Student: The target is a HEPN domain-containing protein from the TACK group of archaea, possibly a single domain of it. The site lies on helices near the two ends of its chain, and the binder is a nanobody.

Target sequence: MSKEHIKRWLTKAHENLRVAESATREGFYSAACFHSQQAAELALKGLILHKLGIQQLTHSLTELAERVSEVEQLSLPSLEDLRWLQDRYLQARYPNARLSEYSRDEAERALRIAKKVLEEVAERVR

Starting nanobody: EVQLVESGGGVVQPGGSLRLSCVASRILIELSDMAWYRQTPGNQRDWLATILYGGSINYADSVKGRFTVSRDNAKNTVYLQMNSLRPEDTALYYCRDNLMGYWGQGTLVTVSS

Here is the predicted structure of the unmutated complex.
Amino acid sequence: MSKEHIKRWLTKAHENLRVAESATREGFYSAACFHSQQAAELALKGLILHKLGIQQLTHSLTELAERVSEVEQLSLPSLEDLRWLQDRYLQARYPNARLSEYSRDEAERALRIAKKVLEEVAERVR
Amino acid sequence: EVQLVESGGGVVQPGGSLRLSCVASRILIELSDMAWYRQTPGNQRDWLATILYGGSINYADSVKGRFTVSRDNAKNTVYLQMNSLRPEDTALYYCRDNLMGYWGQGTLVTVSS
Repeated sequence: MSKEHIKRWLTKAHENLRVAESATREGFYSAACFHSQQAAELALKGLILHKLGIQQLTHSLTELAERVSEVEQLSLPSLEDLRWLQDRYLQARYPNARLSEYSRDEAERALRIAKKVLEEVAERVR
Repeated sequence: EVQLVESGGGVVQPGGSLRLSCVASRILIELSDMAWYRQTPGNQRDWLATILYGGSINYADSVKGRFTVSRDNAKNTVYLQMNSLRPEDTALYYCRDNLMGYWGQGTLVTVSS
């Protein structure tokens, strides 16, 4: 698979990261978490497509990370961190899934996790 | 983990030119907003120029017309071409990834006769 395909996925991943950064600055912390998860998901899906030619349908970061580990040695965030981020995505998607407000600390953690994922995937594109 | 490594600084006479380079690792510069800053002792870092991921370039008024930003995506490298250098351009020059939030270590430019 050519590097152009994974770069398209990485472009979309970075667009989500830009939204997450802006949302954090503006105080929209649930949106920051949502888009941070999307950035990580798209980057991992792009890498899996690039290496295996397989399109993944899941939103589960932990499933995607385990799939990647079968073919690449990446220093991804821990499965605990990925599950934490994925839970924020699910909580943000469903209005009744969480009643408490998202915090700035959560948005910043979500960004850090997403950035680590994007960094590891970017290493494999160059 | 992410590293931005500047190079190309040195001593040059007024009116001279230098080209600075910033080589990036573990990011794709074409997907980020890459910027140049400079700092003199006792002062904050001053923004000089940014090349946005879409290719648009913005310059600070103080350097517009004298400095030019470019990038080579294949080498993952951003450049700052500095022409018509003046003594007040003497500073430590930094590359920054404004999206991912990483700074380089800086390269020193000295403009003196």

How do they meet?

Tutor: Every structure and outcome here is computed rather than measured. Numbering runs sequentially along each chain, with no antibody scheme. The nanobody's CDR1 reaches from target Lys7 through Arg18 and across to Arg126. CDR2 touches target Arg18, and CDR3 lies against Leu17, Arg18, Lys115 and Glu119. Each step mutates the nanobody and is compared with the parent sequence, the best design so far.

Student: What does L99Y do in CDR3?

Tutor: The predicted effect is strongly negative. Binder Leu99 packs against target Leu17 and Arg18, whereas with tyrosine the nanobody has no reliable placement. The ring may be too bulky for this spot.

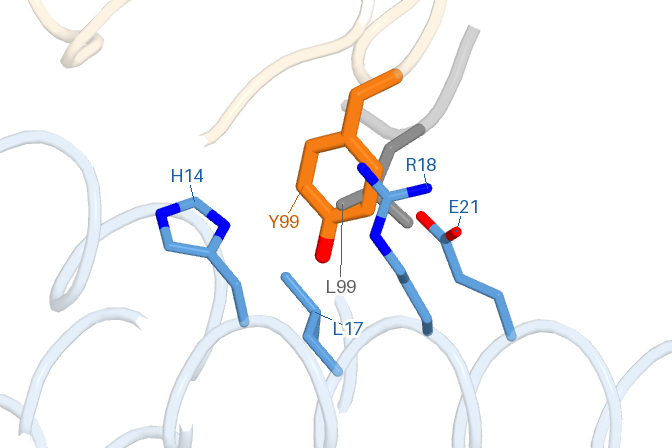
L99Y beside target His14, Leu17, Arg18 and Glu21, with the old side chain gray, the new one orange and target residues blue. In every panel, a dashed line is a polar contact in that particular model; some don't hold up in repeat predictions, and the text doesn't count them.

Student: And Y102K, in the same loop?

Tutor: It ranks about the same. Binder Tyr102 packs on target Glu119 and hydrogen-bonds to it. Lysine only grazes that glutamate despite its opposite charge, but binder Met100 now packs there, which may compensate. The parent sequence stays.

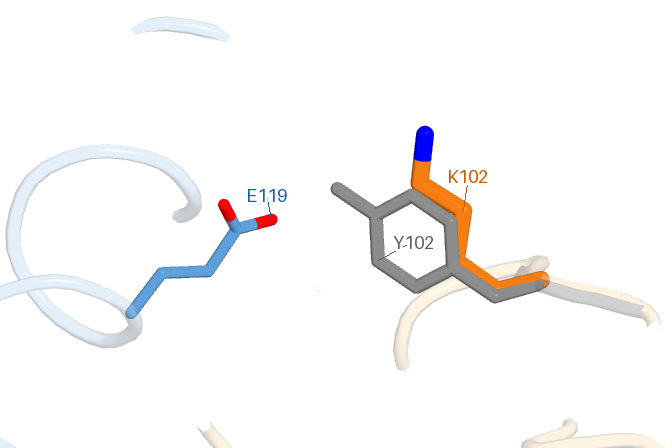
Y102K with target Glu119.

Student: What about L31S/D33G in CDR1?

Tutor: That is a large predicted loss. Binder Leu31 rests on target Leu10, Thr11 and His14, its backbone hydrogen-bonding to Arg18, while binder Asp33 forms a salt bridge with that arginine. The variant has no dependable pose, and either the lost packing or the lost charge could be responsible.

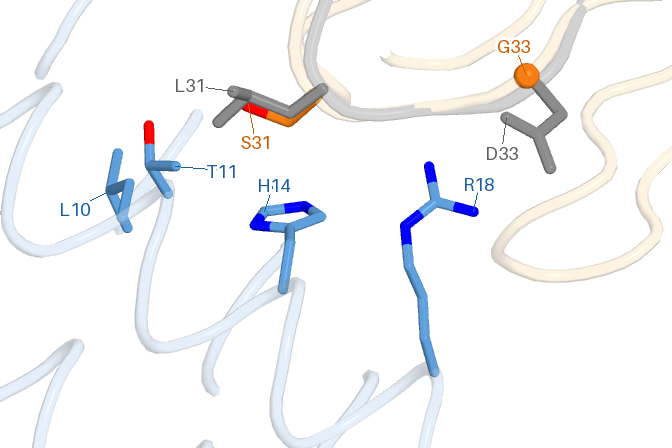
L31S/D33G laid onto the parent's pose, with target Leu10, Thr11, His14 and Arg18.

Student: How does R26I/L31S fare?

Tutor: It ranks far worse, again with an uncertain placement. Isoleucine cannot make the salt bridge from binder Arg26 in CDR1 to target Glu120, and serine offers little of Leu31's nonpolar surface. Both serine variants fare badly, though neither isolates that mutation.

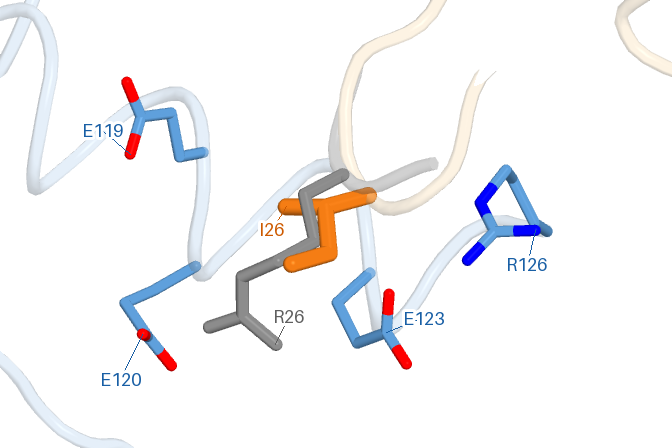
R26I laid onto the parent's pose, with target Glu119, Glu120, Glu123 and Arg126.

Student: And E30D/L31I?

Tutor: The predicted effect is negative. Binder Glu30 pairs with target Lys7, and the shorter aspartate may struggle to reach it. Isoleucine branches closer to the backbone than leucine and may fit the helix less well. With no trustworthy pose, both remain guesses.

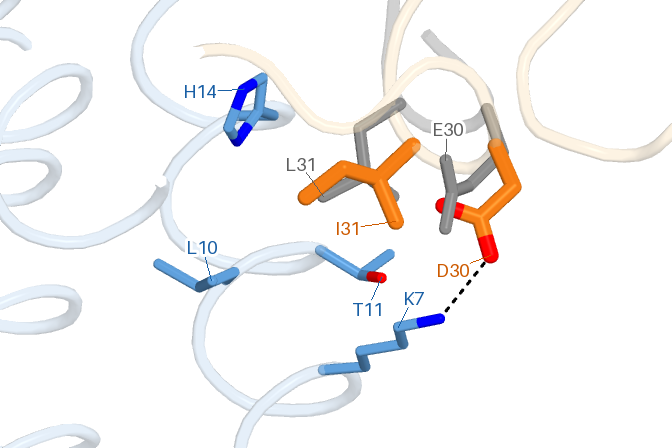
E30D/L31I with target Lys7, Leu10, Thr11 and His14.

Student: What happens with I27V/L31I/L99P/Y102N?

Tutor: A large predicted loss follows, with no settled pose. Binder Ile27 only brushes target Ala122 and Arg126, but the other mutations alter residues packed on both helices, and proline restricts the CDR3 backbone. Their effects cannot be separated.

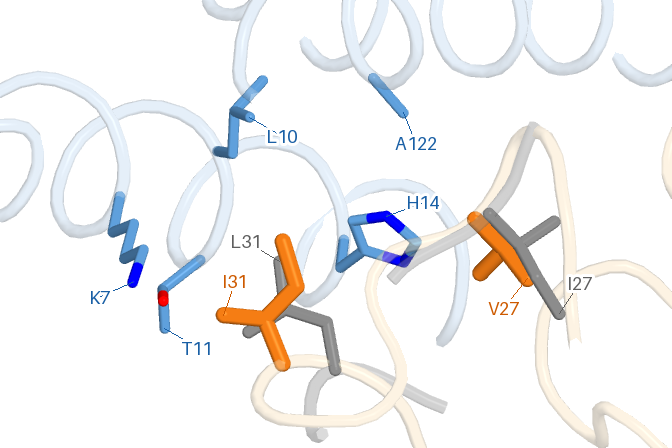
I27V and L31I with target Lys7, Leu10, Thr11, His14 and Ala122.

Student: What does L28M do in CDR1?

Tutor: The predicted effect is neutral. Binder Leu28 packs against target Val125 and Arg126, while methionine leans on Lys7 instead, and binder Arg26 gains a salt bridge to target Glu123. This looks like an even trade, and leucine stays.

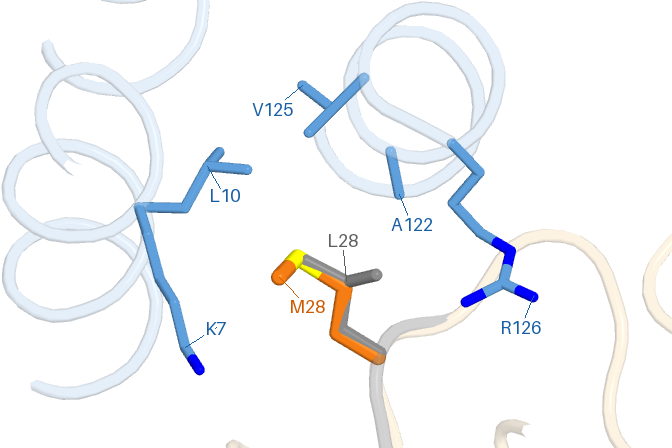
L28M with target Lys7, Leu10, Ala122, Val125 and Arg126.

Student: And M100F in CDR3?

Tutor: It ranks better and becomes the parent sequence. Binder Met100 packs on target Lys115, with a backbone hydrogen bond to it. Phenylalanine lacks that bond but spreads over His14, Leu17, Lys115, Leu118 and Glu119, and binder Arg26 now packs on target Glu123. The broad ring probably helps by covering nonpolar surface between the helices.

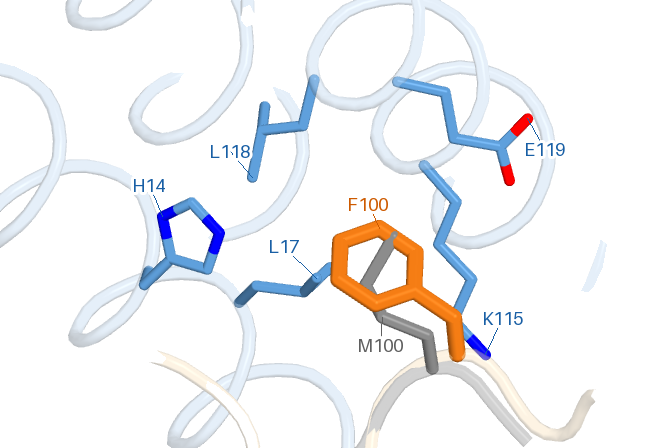
M100F with target His14, Leu17, Lys115, Leu118 and Glu119.

Student: How does L28V/D33L compare?

Tutor: It brings a large predicted loss and no convincing placement. Valine shortens the binder side chain resting on target Arg126, and leucine cannot replace Asp33's salt bridge to target Arg18. Either might matter.

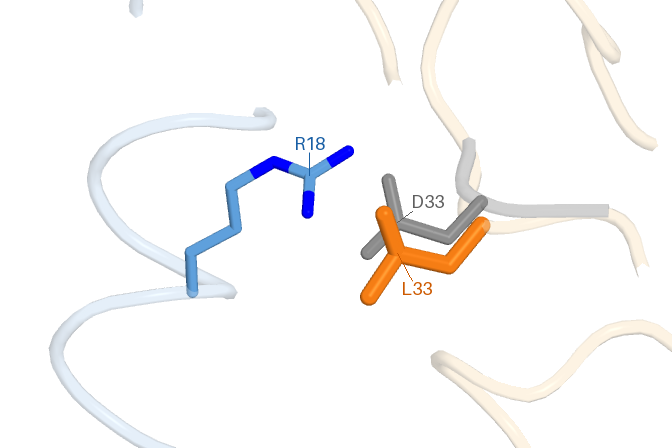
D33L laid onto the parent's pose, with target Arg18.

Student: What about L28E alone?

Tutor: The predicted effect is strongly negative. Glutamate swaps leucine's packing on target Arg126 for a salt bridge, and binder Arg26 trades one like-charged target neighbor, Lys116, for another, Arg124. Since methionine is tolerated here, I infer that the position prefers a nonpolar side chain. A salt bridge need not repay the cost of drawing a charge out of water.

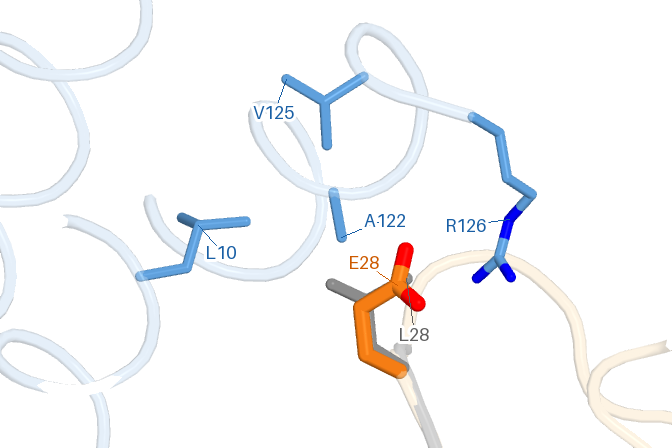
L28E with target Leu10, Ala122, Val125 and Arg126.

Student: And I27L/D33G/L99V/F100N?

Tutor: That ranks far worse, and its pose is unreliable. Besides reshaping the lightly engaged Ile27, it removes Asp33's charge, shortens Leu99 and replaces Phe100's ring with a small polar group. Poorer CDR3 packing is a plausible cause, but nothing singles it out.

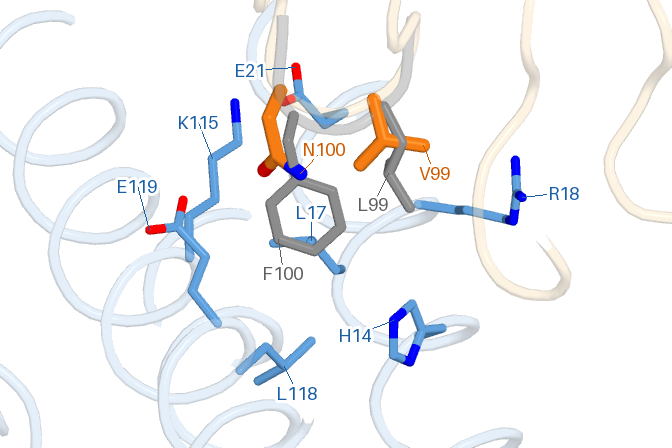
L99V and F100N laid onto the parent's pose, with target His14, Leu17, Arg18, Lys115, Leu118 and Glu119.

Student: What comes of D33N/Y102I?

Tutor: A predicted loss. Asparagine hardly reaches target Arg18, where aspartate makes a salt bridge, and isoleucine gives up Tyr102's hold on target Glu119. Binder Leu99 gains a backbone hydrogen bond to target Lys115, but Phe100 slips off His14 and Leu118. The changes apparently disturb neighboring packing too.

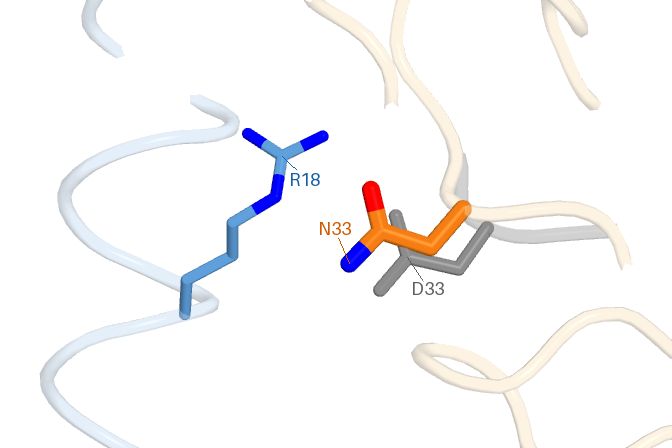
D33N with target Arg18.

Student: How about L31F/Y53H, spanning CDR1 and CDR2?

Tutor: The predicted effect is positive, and both mutations join the parent sequence. Binder Phe31 keeps leucine's contacts and extends to target Lys7. His53 packs on target Arg18 as tyrosine does and adds a hydrogen bond to it. Either could supply the gain. Binder Asp33 loses its salt bridge to Arg18, so that pairing seems dispensable in this setting.

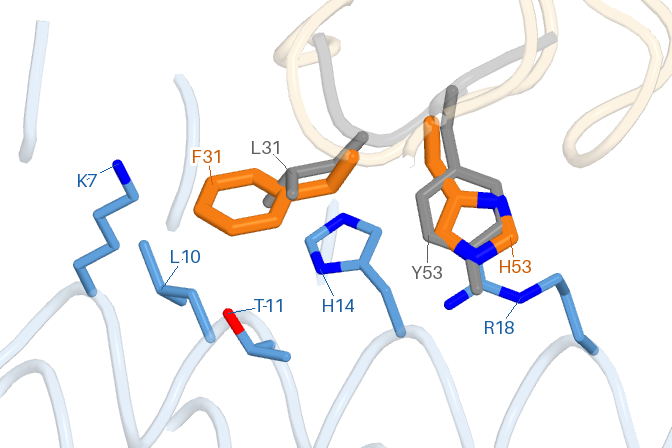
L31F/Y53H with target Lys7, Leu10, Thr11, His14 and Arg18.

Student: And R26T/Y102L?

Tutor: This ranks worse. Threonine packs on target Glu123 but forfeits the salt bridge to Glu120. Leucine scarcely meets target Glu119, which also loses binder Val2, and binder Glu1 comes near the like-charged target Glu123. A new backbone hydrogen bond from binder Ser25 to target Arg126 apparently cannot offset the poorer match to this acidic stretch.

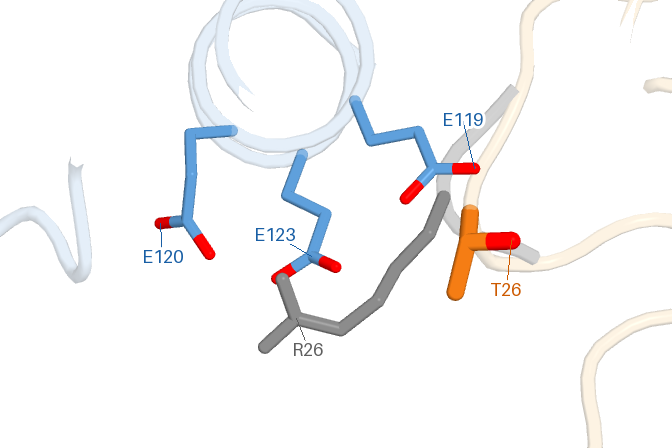
R26T with target Glu119, Glu120 and Glu123.

Student: What does S56T do in CDR2?

Tutor: The ranking is essentially unchanged. Neither side chain makes lasting contact with the target, so the added methyl group presumably has little to act on. The parent sequence keeps serine.

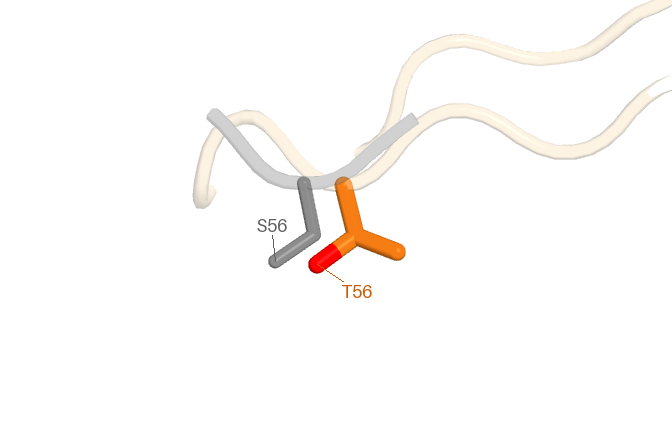
S56T, with no target residue close enough to be drawn.

Student: And S32V/G54T/S56T/I57L?

Tutor: It is a predicted gain, and the whole set is carried forward. Binder Val32 brushes target His14, where serine has no steady contact, and the CDR2 positions stay clear of the target before and after. These contacts do not explain the gain. A change in loop shape is possible, but no single mutation can be credited.

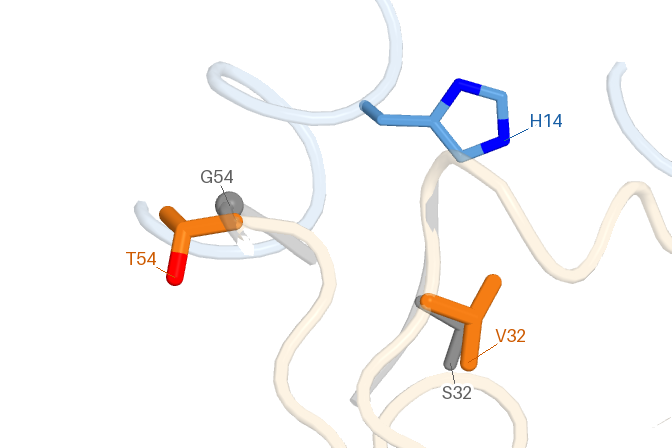
S32V and G54T with target His14.

Student: What about F100Y/Y102H?

Tutor: The predicted effect is negative. Binder Tyr100 keeps most of phenylalanine's packing but hydrogen-bonds to target His14 instead of packing on it. His102 only skims target Glu119, and binder Phe31 loses target Lys7. The new hydroxyl, the loss of Tyr102 or both could be the cause.

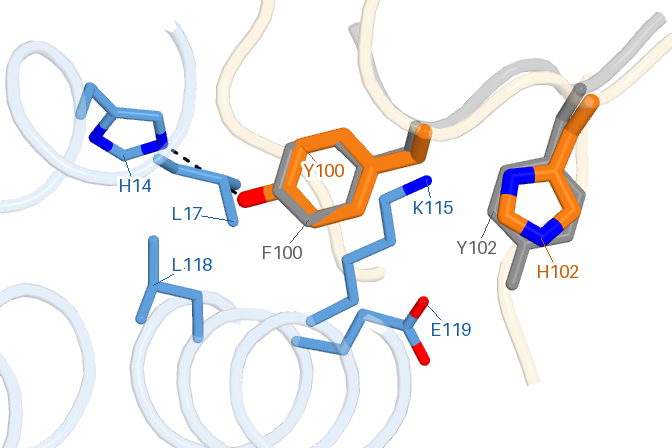
F100Y/Y102H with target His14, Leu17, Lys115, Leu118 and Glu119.

Student: And F100V?

Tutor: It ranks far worse. Of the phenylalanine's target partners, valine keeps only Lys115. Binder Leu99 also comes off target Arg18, and Tyr102 loses both its packing and its hydrogen bond to Glu119. The ring thus appears to fill the space between the helices and hold its CDR3 neighbors in place.

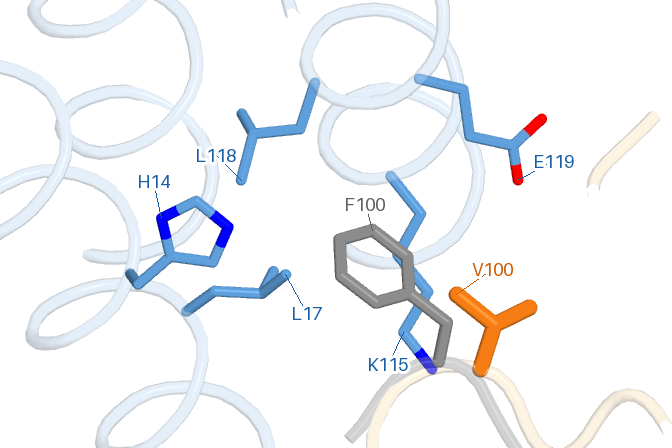
F100V with target His14, Leu17, Lys115, Leu118 and Glu119.

Student: Which design is best overall?

Tutor: The one carrying L31F/S32V/Y53H/G54T/S56T/I57L/M100F. It ranks far better than the start, and its interface is predicted with confidence.

Final nanobody: EVQLVESGGGVVQPGGSLRLSCVASRILIEFVDMAWYRQTPGNQRDWLATILHTGTLNYADSVKGRFTVSRDNAKNTVYLQMNSLRPEDTALYYCRDNLFGYWGQGTLVTVSS

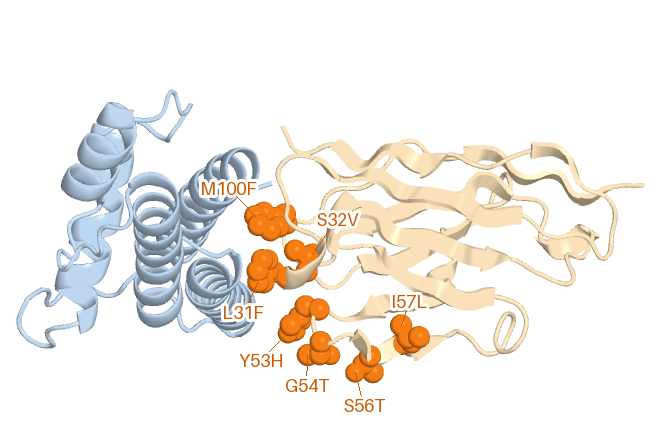
The whole final complex, with the target pale blue, the binder pale orange and side chains that differ from the start as orange spheres.

Student: So what does this target want from a binder?

Tutor: The predictions favor broad nonpolar packing with polar partners around it. The clearest case is phenylalanine at binder position 100, spanning target His14, Leu17, Lys115, Leu118 and Glu119. Beside it, Leu99 covers target Leu17 and Arg18. Leucine at binder position 28, where methionine is also tolerated, covers target Ala122, Val125 and Arg126. Binder Phe31, along target Lys7 to His14, and His53, hydrogen-bonded to target Arg18, are favored as a pair.

Around these, the best design keeps binder Arg26 paired with target Glu120, Glu30 with target Lys7, and Tyr102 and Val2 on target Glu119. Their individual worth is less certain, and lysine at 102 ranks about as well. The predictions argue against valine at 100, tyrosine at 99 and glutamate at 28, and, more tentatively, serine or isoleucine at 31. They give no support to trading well-fitted nonpolar packing for a new salt bridge.